Designing a minibinder against flagellar protein FliT

A tryptophan is the most distinctive residue at this site on flagellar protein FliT, from a Verrucomicrobiales bacterium. It shares a helical surface with several leucines and many charged side chains. Every structure and binding change described here is a computational prediction, with no experimental observation behind it.

The target sequence is: MKPPVEESHQDHLSSLQEWQRLTNAETLAIEAGHWDELAQLHTAKGDLKSQMECQDFSSVDPKWKTEIVAGEERNRDLLQEKLDDLQLRLNEGTRSINNIQRVHRAYGHQPLHERQTTPIWHQVT

The starting binder, 75 residues long, is: NLLRRILLFKYLQKKFENFSELIEKAKSSPGIRRAFEEFMKDLKKFAKENDVDEEAFKIIEAMAHTEFRLPIFRQ

Predicted structure:
Amino acid sequence: MKPPVEESHQDHLSSLQEWQRLTNAETLAIEAGHWDELAQLHTAKGDLKSQMECQDFSSVDPKWKTEIVAGEERNRDLLQEKLDDLQLRLNEGTRSINNIQRVHRAYGHQPLHERQTTPIWHQVT
Amino acid sequence: NLLRRILLFKYLQKKFENFSELIEKAKSSPGIRRAFEEFMKDLKKFAKENDVDEEAFKIIEAMAHTEFRLPIFRQ
């Protein structure tokens, strides 16, 4: 009568504990910029989520839900920081390209004075 | 290799112009979420074809997992 399913009543708690472990490892990977490790952790969390969808967590201590949500929000905020840093690098790269292109293109067709009513005779070159 | 980094920055700047806004909207709209997912595929293809820094697409892909695919509780 007792098959080797002795962990079945602990599966809900074990799943939450593993989720939190993966979330903490996720934080460390984001902080270190270990993007391949992060992708592996997200695959593992996806697999775990599929297993957890068969489980009923309605009786779980609310502190678990609070801690898990907080960990997800922390990781989201950290990733947003990395995205903001990337955007800054992209903006600096674009600005450098535009400056090079502006200097190279000579002044004949640049907008000279957008509020100027004087004819733009520079364009006849 | 410098030219490819400059091209990547220029391409990503155009695609990232409303990225944060797109993420917020995609949380509530499957149509926008699918558009975001297609953007991620295009970015990955662009990075491979141009042999450019993969960090950008890995960060964005990670954000997609964090925002849309992985949450198990909402409180």

The binder meets the target through its first and third helices. Each round makes one substitution in the template, the best design so far, and compares the variant with it.

What happens with E55N, in the binder's third helix? Computed binding goes down. The glutamate lies against target W35 and forms a salt bridge with target R89. Asparagine is shorter and neutral, so it cannot supply that charge pairing. This is a likely cause, although the variant's position on the target is uncertain.

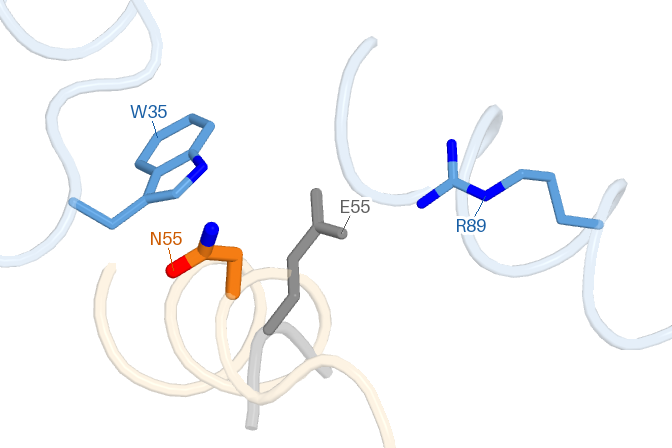
E55N is shown near target W35 and R89, with the old side chain gray, the new one orange and target residues blue. In every panel, a dashed line is a polar contact in that particular model; a bond that most other predictions lack is treated as absent in the text.

How does A62R fare, further along that helix? It is predicted to bind worse. The alanine's methyl group rests against target L38 and L79. No reliable pose emerges for the variant, but a long, charged arginine probably fits poorly in such a close, greasy spot.

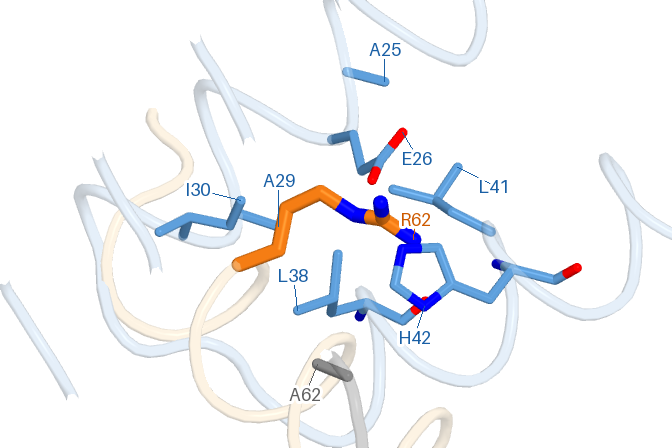
A62R, laid onto the earlier design's pose, appears with target residues including L38, L41 and H42.

And what of A62N at the same position? Predicted affinity is again lower, with no dependable pose. Asparagine is much smaller than arginine, yet still bulkier and more polar than alanine. The space beside target L38 and L79 may be too tight even for an amide.

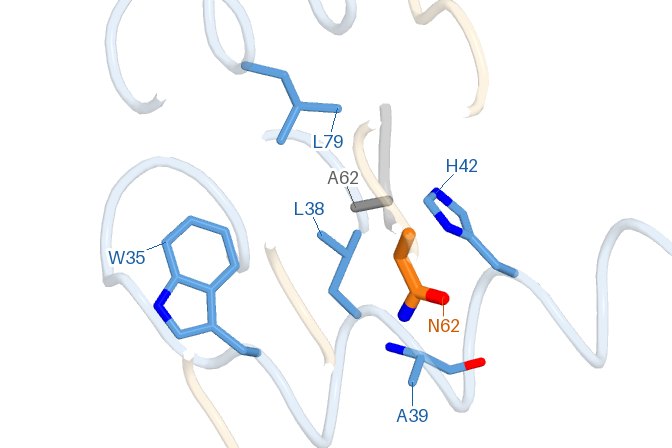
A62N is laid onto the earlier design's pose near target L38, H42 and L79.

What does I59G do in the third helix? The substitution is predicted to be harmful. The isoleucine nestles among target W35, K82 and L83. Glycine removes that hydrophobic bulk and also tends to loosen helices. Either effect could matter, and the variant cannot be placed well enough to tell.

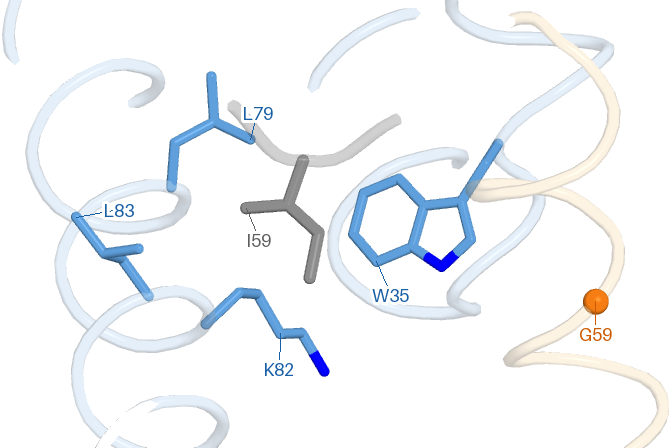
I59G, overlaid on the earlier design's pose, is shown with target W35, L79, K82 and L83.

How does the first helix respond to F9Y? Computed binding stays about the same, so the template is kept. Both rings lie against target L90, and the added hydroxyl finds no steady partner. Elsewhere, binder F46 picks up a contact with target W121, to no evident benefit.

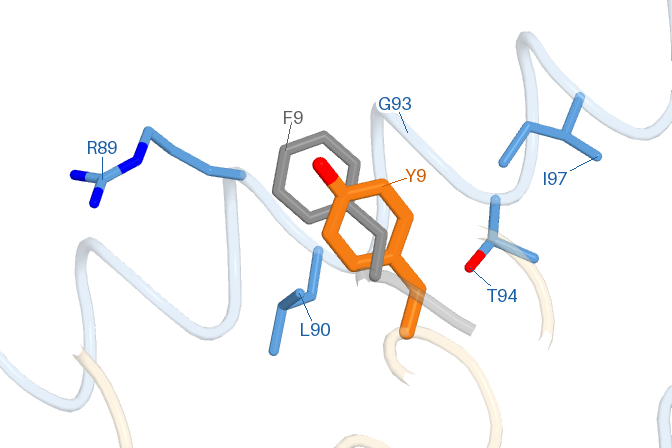
F9Y is drawn with target R89, L90, G93, T94 and I97.

What follows from S20N, also in the first helix? It is predicted to be harmless but brings no gain, and the serine stays. The pose shifts, yet neither side chain touches the target consistently, which may be why exchanging one small polar residue for another matters little.

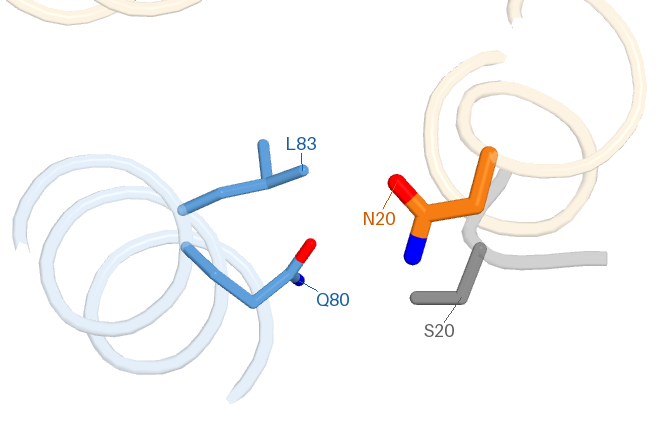
S20N appears alongside target Q80 and L83.

What is the effect of F16L in that helix? Predicted affinity is roughly unchanged, and the substitution is not adopted. The phenylalanine covers target L83, L86, Q87 and L90, and its backbone hydrogen-bonds to Q87. Leucine preserves the hydrophobic character, but the variant's pose is too uncertain to show that it fills the same role.

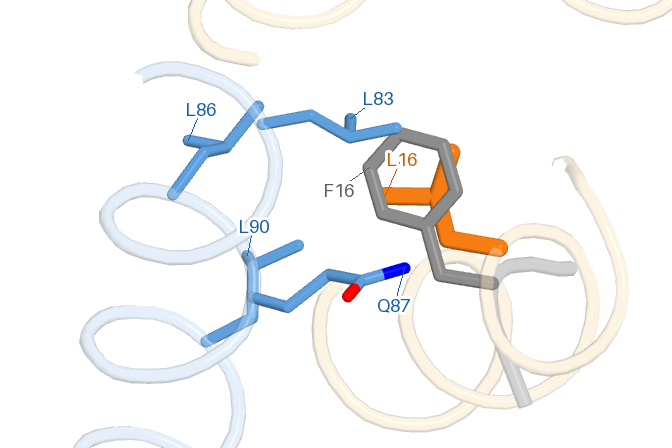
F16L is shown among target L83, L86, Q87 and L90.

How does R69H turn out, near the end of the third helix? It is predicted to bind better and becomes the template. Arginine and histidine both hydrogen-bond to target K49 through the backbone, so the local contacts do not explain the gain. The pose shifts, and removing a positive charge near that lysine may help.

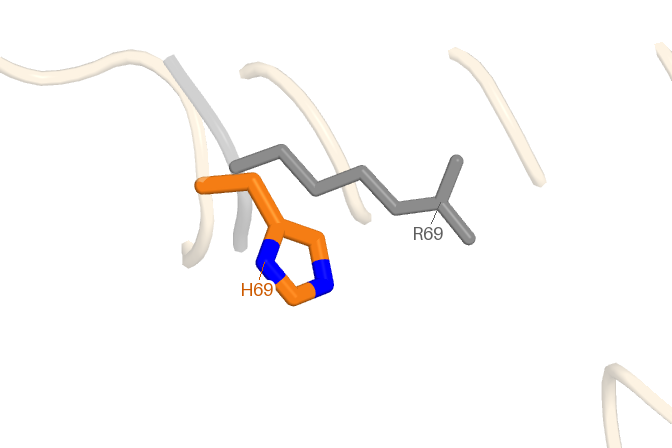
R69H is shown alone, with no target residue close enough to be drawn.

What about L70V, its neighbor in the helix? Computed binding falls. The leucine leans on target H42 and K45. Valine has one carbon fewer and may not reach far enough across the interface, though this remains a guess without a trustworthy pose.

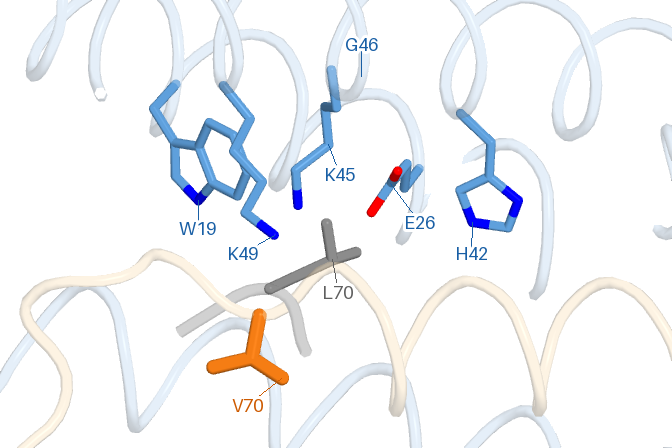
L70V appears with target residues including H42, K45 and K49.

How does K58F perform in the third helix? The variant is predicted to bind worse, and its placement is doubtful. Lysine does two jobs here, laying its carbon chain against target W35 and pairing its charged tip with target D36. Phenylalanine might manage the first, but it cannot form the salt bridge.

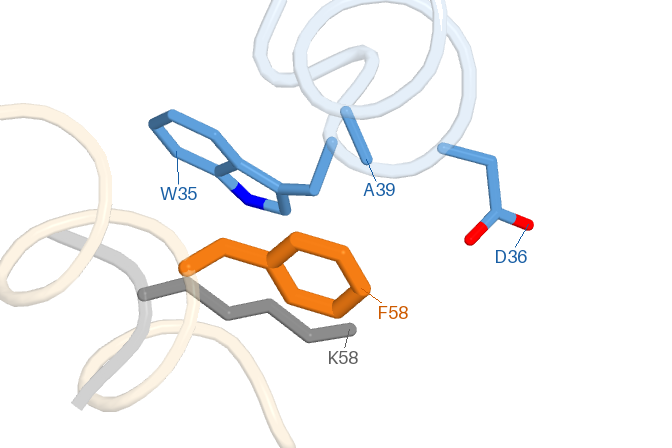
K58F is drawn beside target W35, D36 and A39.

What comes of I59E, one position along? Predicted affinity is far lower. In this template the isoleucine contacts target W35, K82, L83 and L86. The variant has no reliable pose, but burying a carboxylate there would probably be costly, even with a lysine nearby. Together with the glycine result, this suggests that the position needs hydrophobic bulk.

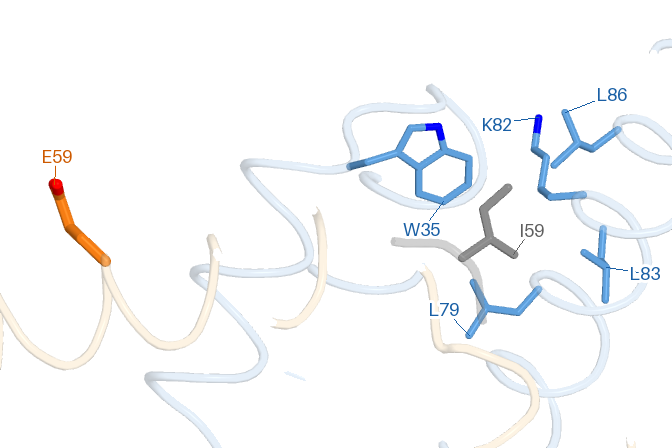
I59E is superimposed on the earlier design's pose with target W35, L79, K82, L83 and L86.

Where does E55M leave the design? Computed binding drops, and the pose becomes uncertain. Besides its salt bridge to target R89, the glutamate here both touches and hydrogen-bonds to target W35. Methionine has the length but not the charge. Since asparagine also scores worse, the carboxylate seems to be what counts.

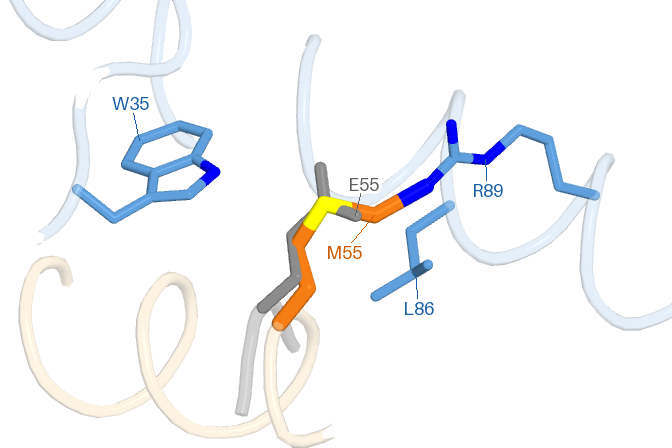
E55M is shown with target W35, L86 and R89.

What does Q13K bring, back in the first helix? Computed binding goes up sharply, and the variant becomes the template, retaining H69. The glutamine hydrogen-bonds to target N91, whereas the lysine lies along target L83 and hydrogen-bonds to target Q87. Its carbon chain and polar tip seem well matched to that pair.

The pose moves too. Binder I6 trades target I97 for L90, and binder L2 reaches target G93 and T94, while binder I72 and F73 lose target W19 and L16, respectively. The gain may therefore reflect the whole rearrangement as much as the lysine's own contacts.

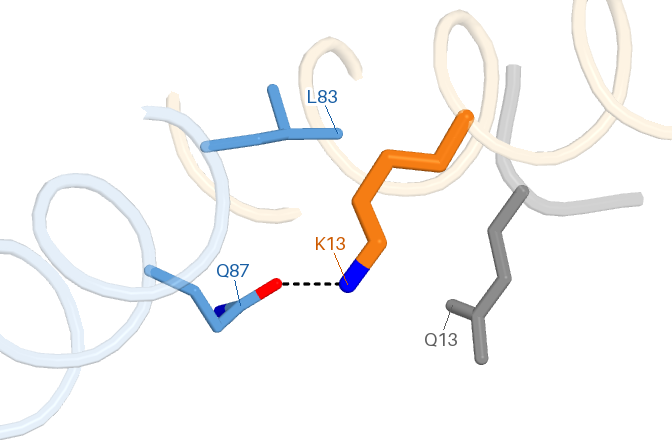
Q13K appears with target L83 and Q87, the old binder laid onto the new pose.

How does A62S compare in the third helix? It is predicted to be harmless, with no real gain, so alanine remains. Serine keeps the contacts with target L38 and L79 and adds a hydrogen bond to target H42. Set beside arginine and asparagine on the starting design, it suggests that small size matters more here than an extra polar bond.

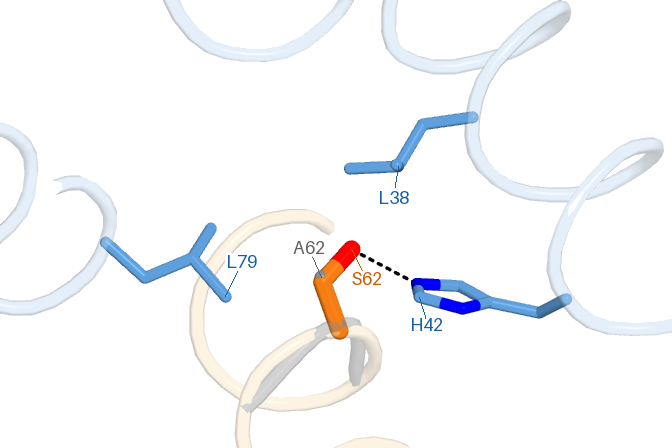
A62S is drawn among target L38, H42 and L79.

What does F9Y do on the present template? This time it is predicted to be harmful. The phenylalanine now sits among target L83, L86, Q87 and L90. Tyrosine gains a hydrogen bond to Q87 but loses L86, and binder K13 comes away from target L83. A hydroxyl tolerated when the ring touched only L90 seems to disturb this more enclosed setting.

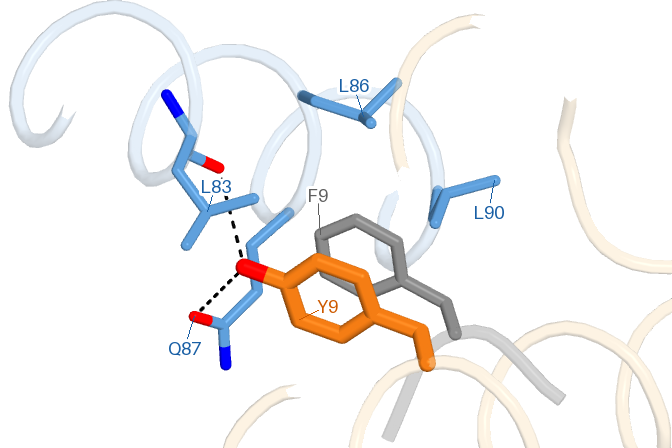
F9Y is shown with target L83, L86, Q87 and L90.

How is M63W received in the third helix? It is predicted to bind far worse. Methionine fits against target L79, Q80 and L83, while tryptophan keeps only L83 of these and touches target V124. Binder K13 loses its hydrogen bond to target Q87, and binder E55 and I59 lose target L86 and L79, respectively. Binder I72 and F73 regain their earlier partners, evidently without compensating. The rigid ring system is probably too large for the space that flexible methionine fills.

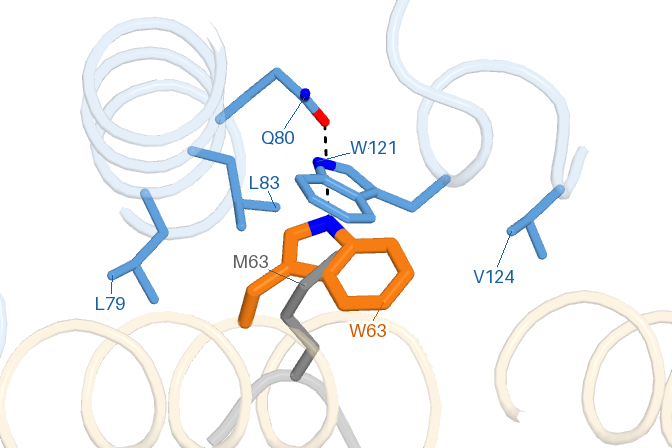
M63W appears with target L79, Q80, L83, W121 and V124.

What results from K58R in the same helix? Predicted affinity holds about level, and the lysine is kept. Arginine reproduces both the contact with target W35 and the salt bridge to target D36. Given the phenylalanine result, a long side chain with a positive tip appears to be the requirement.

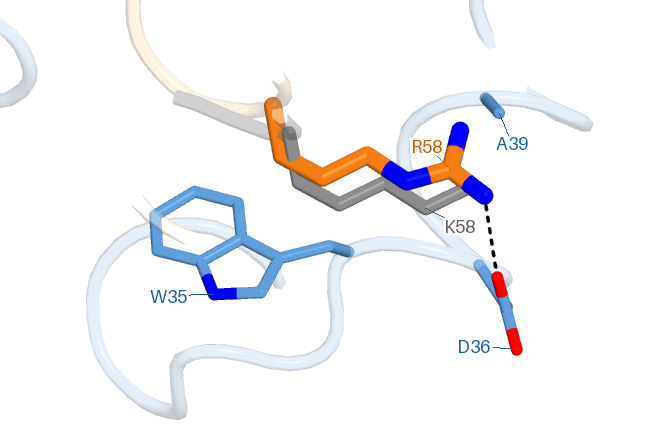
K58R is drawn next to target W35, D36 and A39.

How does L70I fare, toward that helix's end? It is predicted to be helpful and joins the template. In the current pose the leucine touches target V69, E72 and E73; isoleucine keeps the two glutamates and exchanges V69 for R76. Binder H69 gains a hydrogen bond to target E72, binder L2 and R5 settle against target L90, and binder R74 moves away from the like charge of target R76. Unlike valine, tried in an earlier pose, isoleucine preserves leucine's size, and its different branching may allow these adjustments.

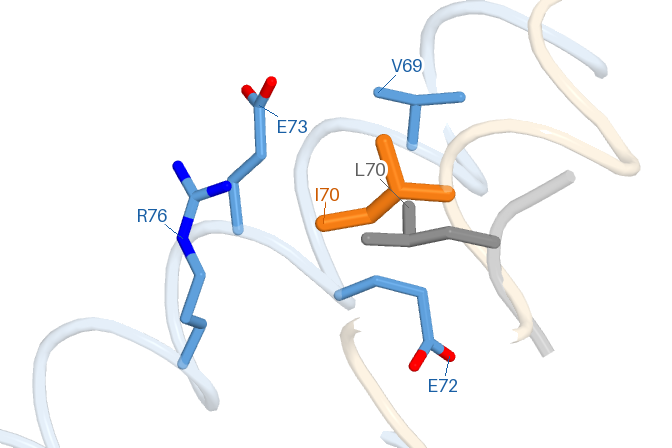
L70I is shown among target V69, E72, E73 and R76.

The best design overall carries Q13K, R69H and L70I. It is predicted to bind far better than the starting binder, and its interface is modelled with confidence.

Its sequence is: NLLRRILLFKYLKKKFENFSELIEKAKSSPGIRRAFEEFMKDLKKFAKENDVDEEAFKIIEAMAHTEFHIPIFRQ

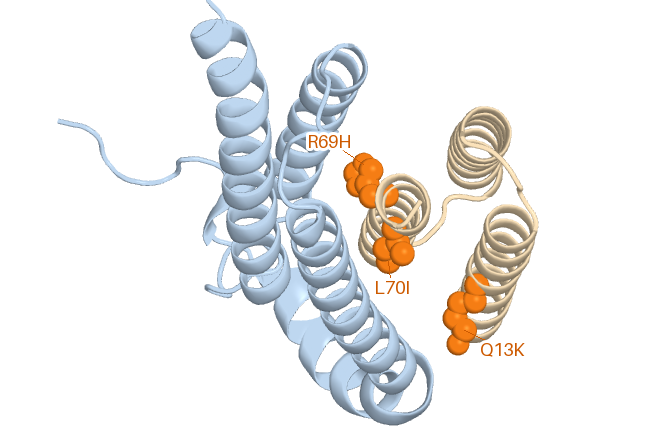
The whole final complex shows the target in pale blue and the binder in pale orange, with side chains that differ from the start as orange spheres.

What, then, does this target want from a binder? The predictions favor a hydrophobic center framed by matched charges. Binder I59 supplies bulk against target W35, K82 and L83, flexible M63 fits against target L79, Q80 and L83, and position 62 does best as alanine or serine beside target L38. Around target W35, the predictions favor glutamate at binder position 55 to pair with target R89, and lysine or arginine at 58 to pair with target D36.

In the first helix they favor phenylalanine at 9 against the target's leucines and lysine at 13 reaching target Q87. Toward the end of the third helix they favor histidine at 69 and isoleucine at 70, both meeting target E72 in the final pose. The changes to avoid, by these predictions, are removing the charge at 55 or 58, putting glycine or glutamate at 59, crowding 62 or 63, shortening 70, and adding a hydroxyl at 9 once that ring is enclosed.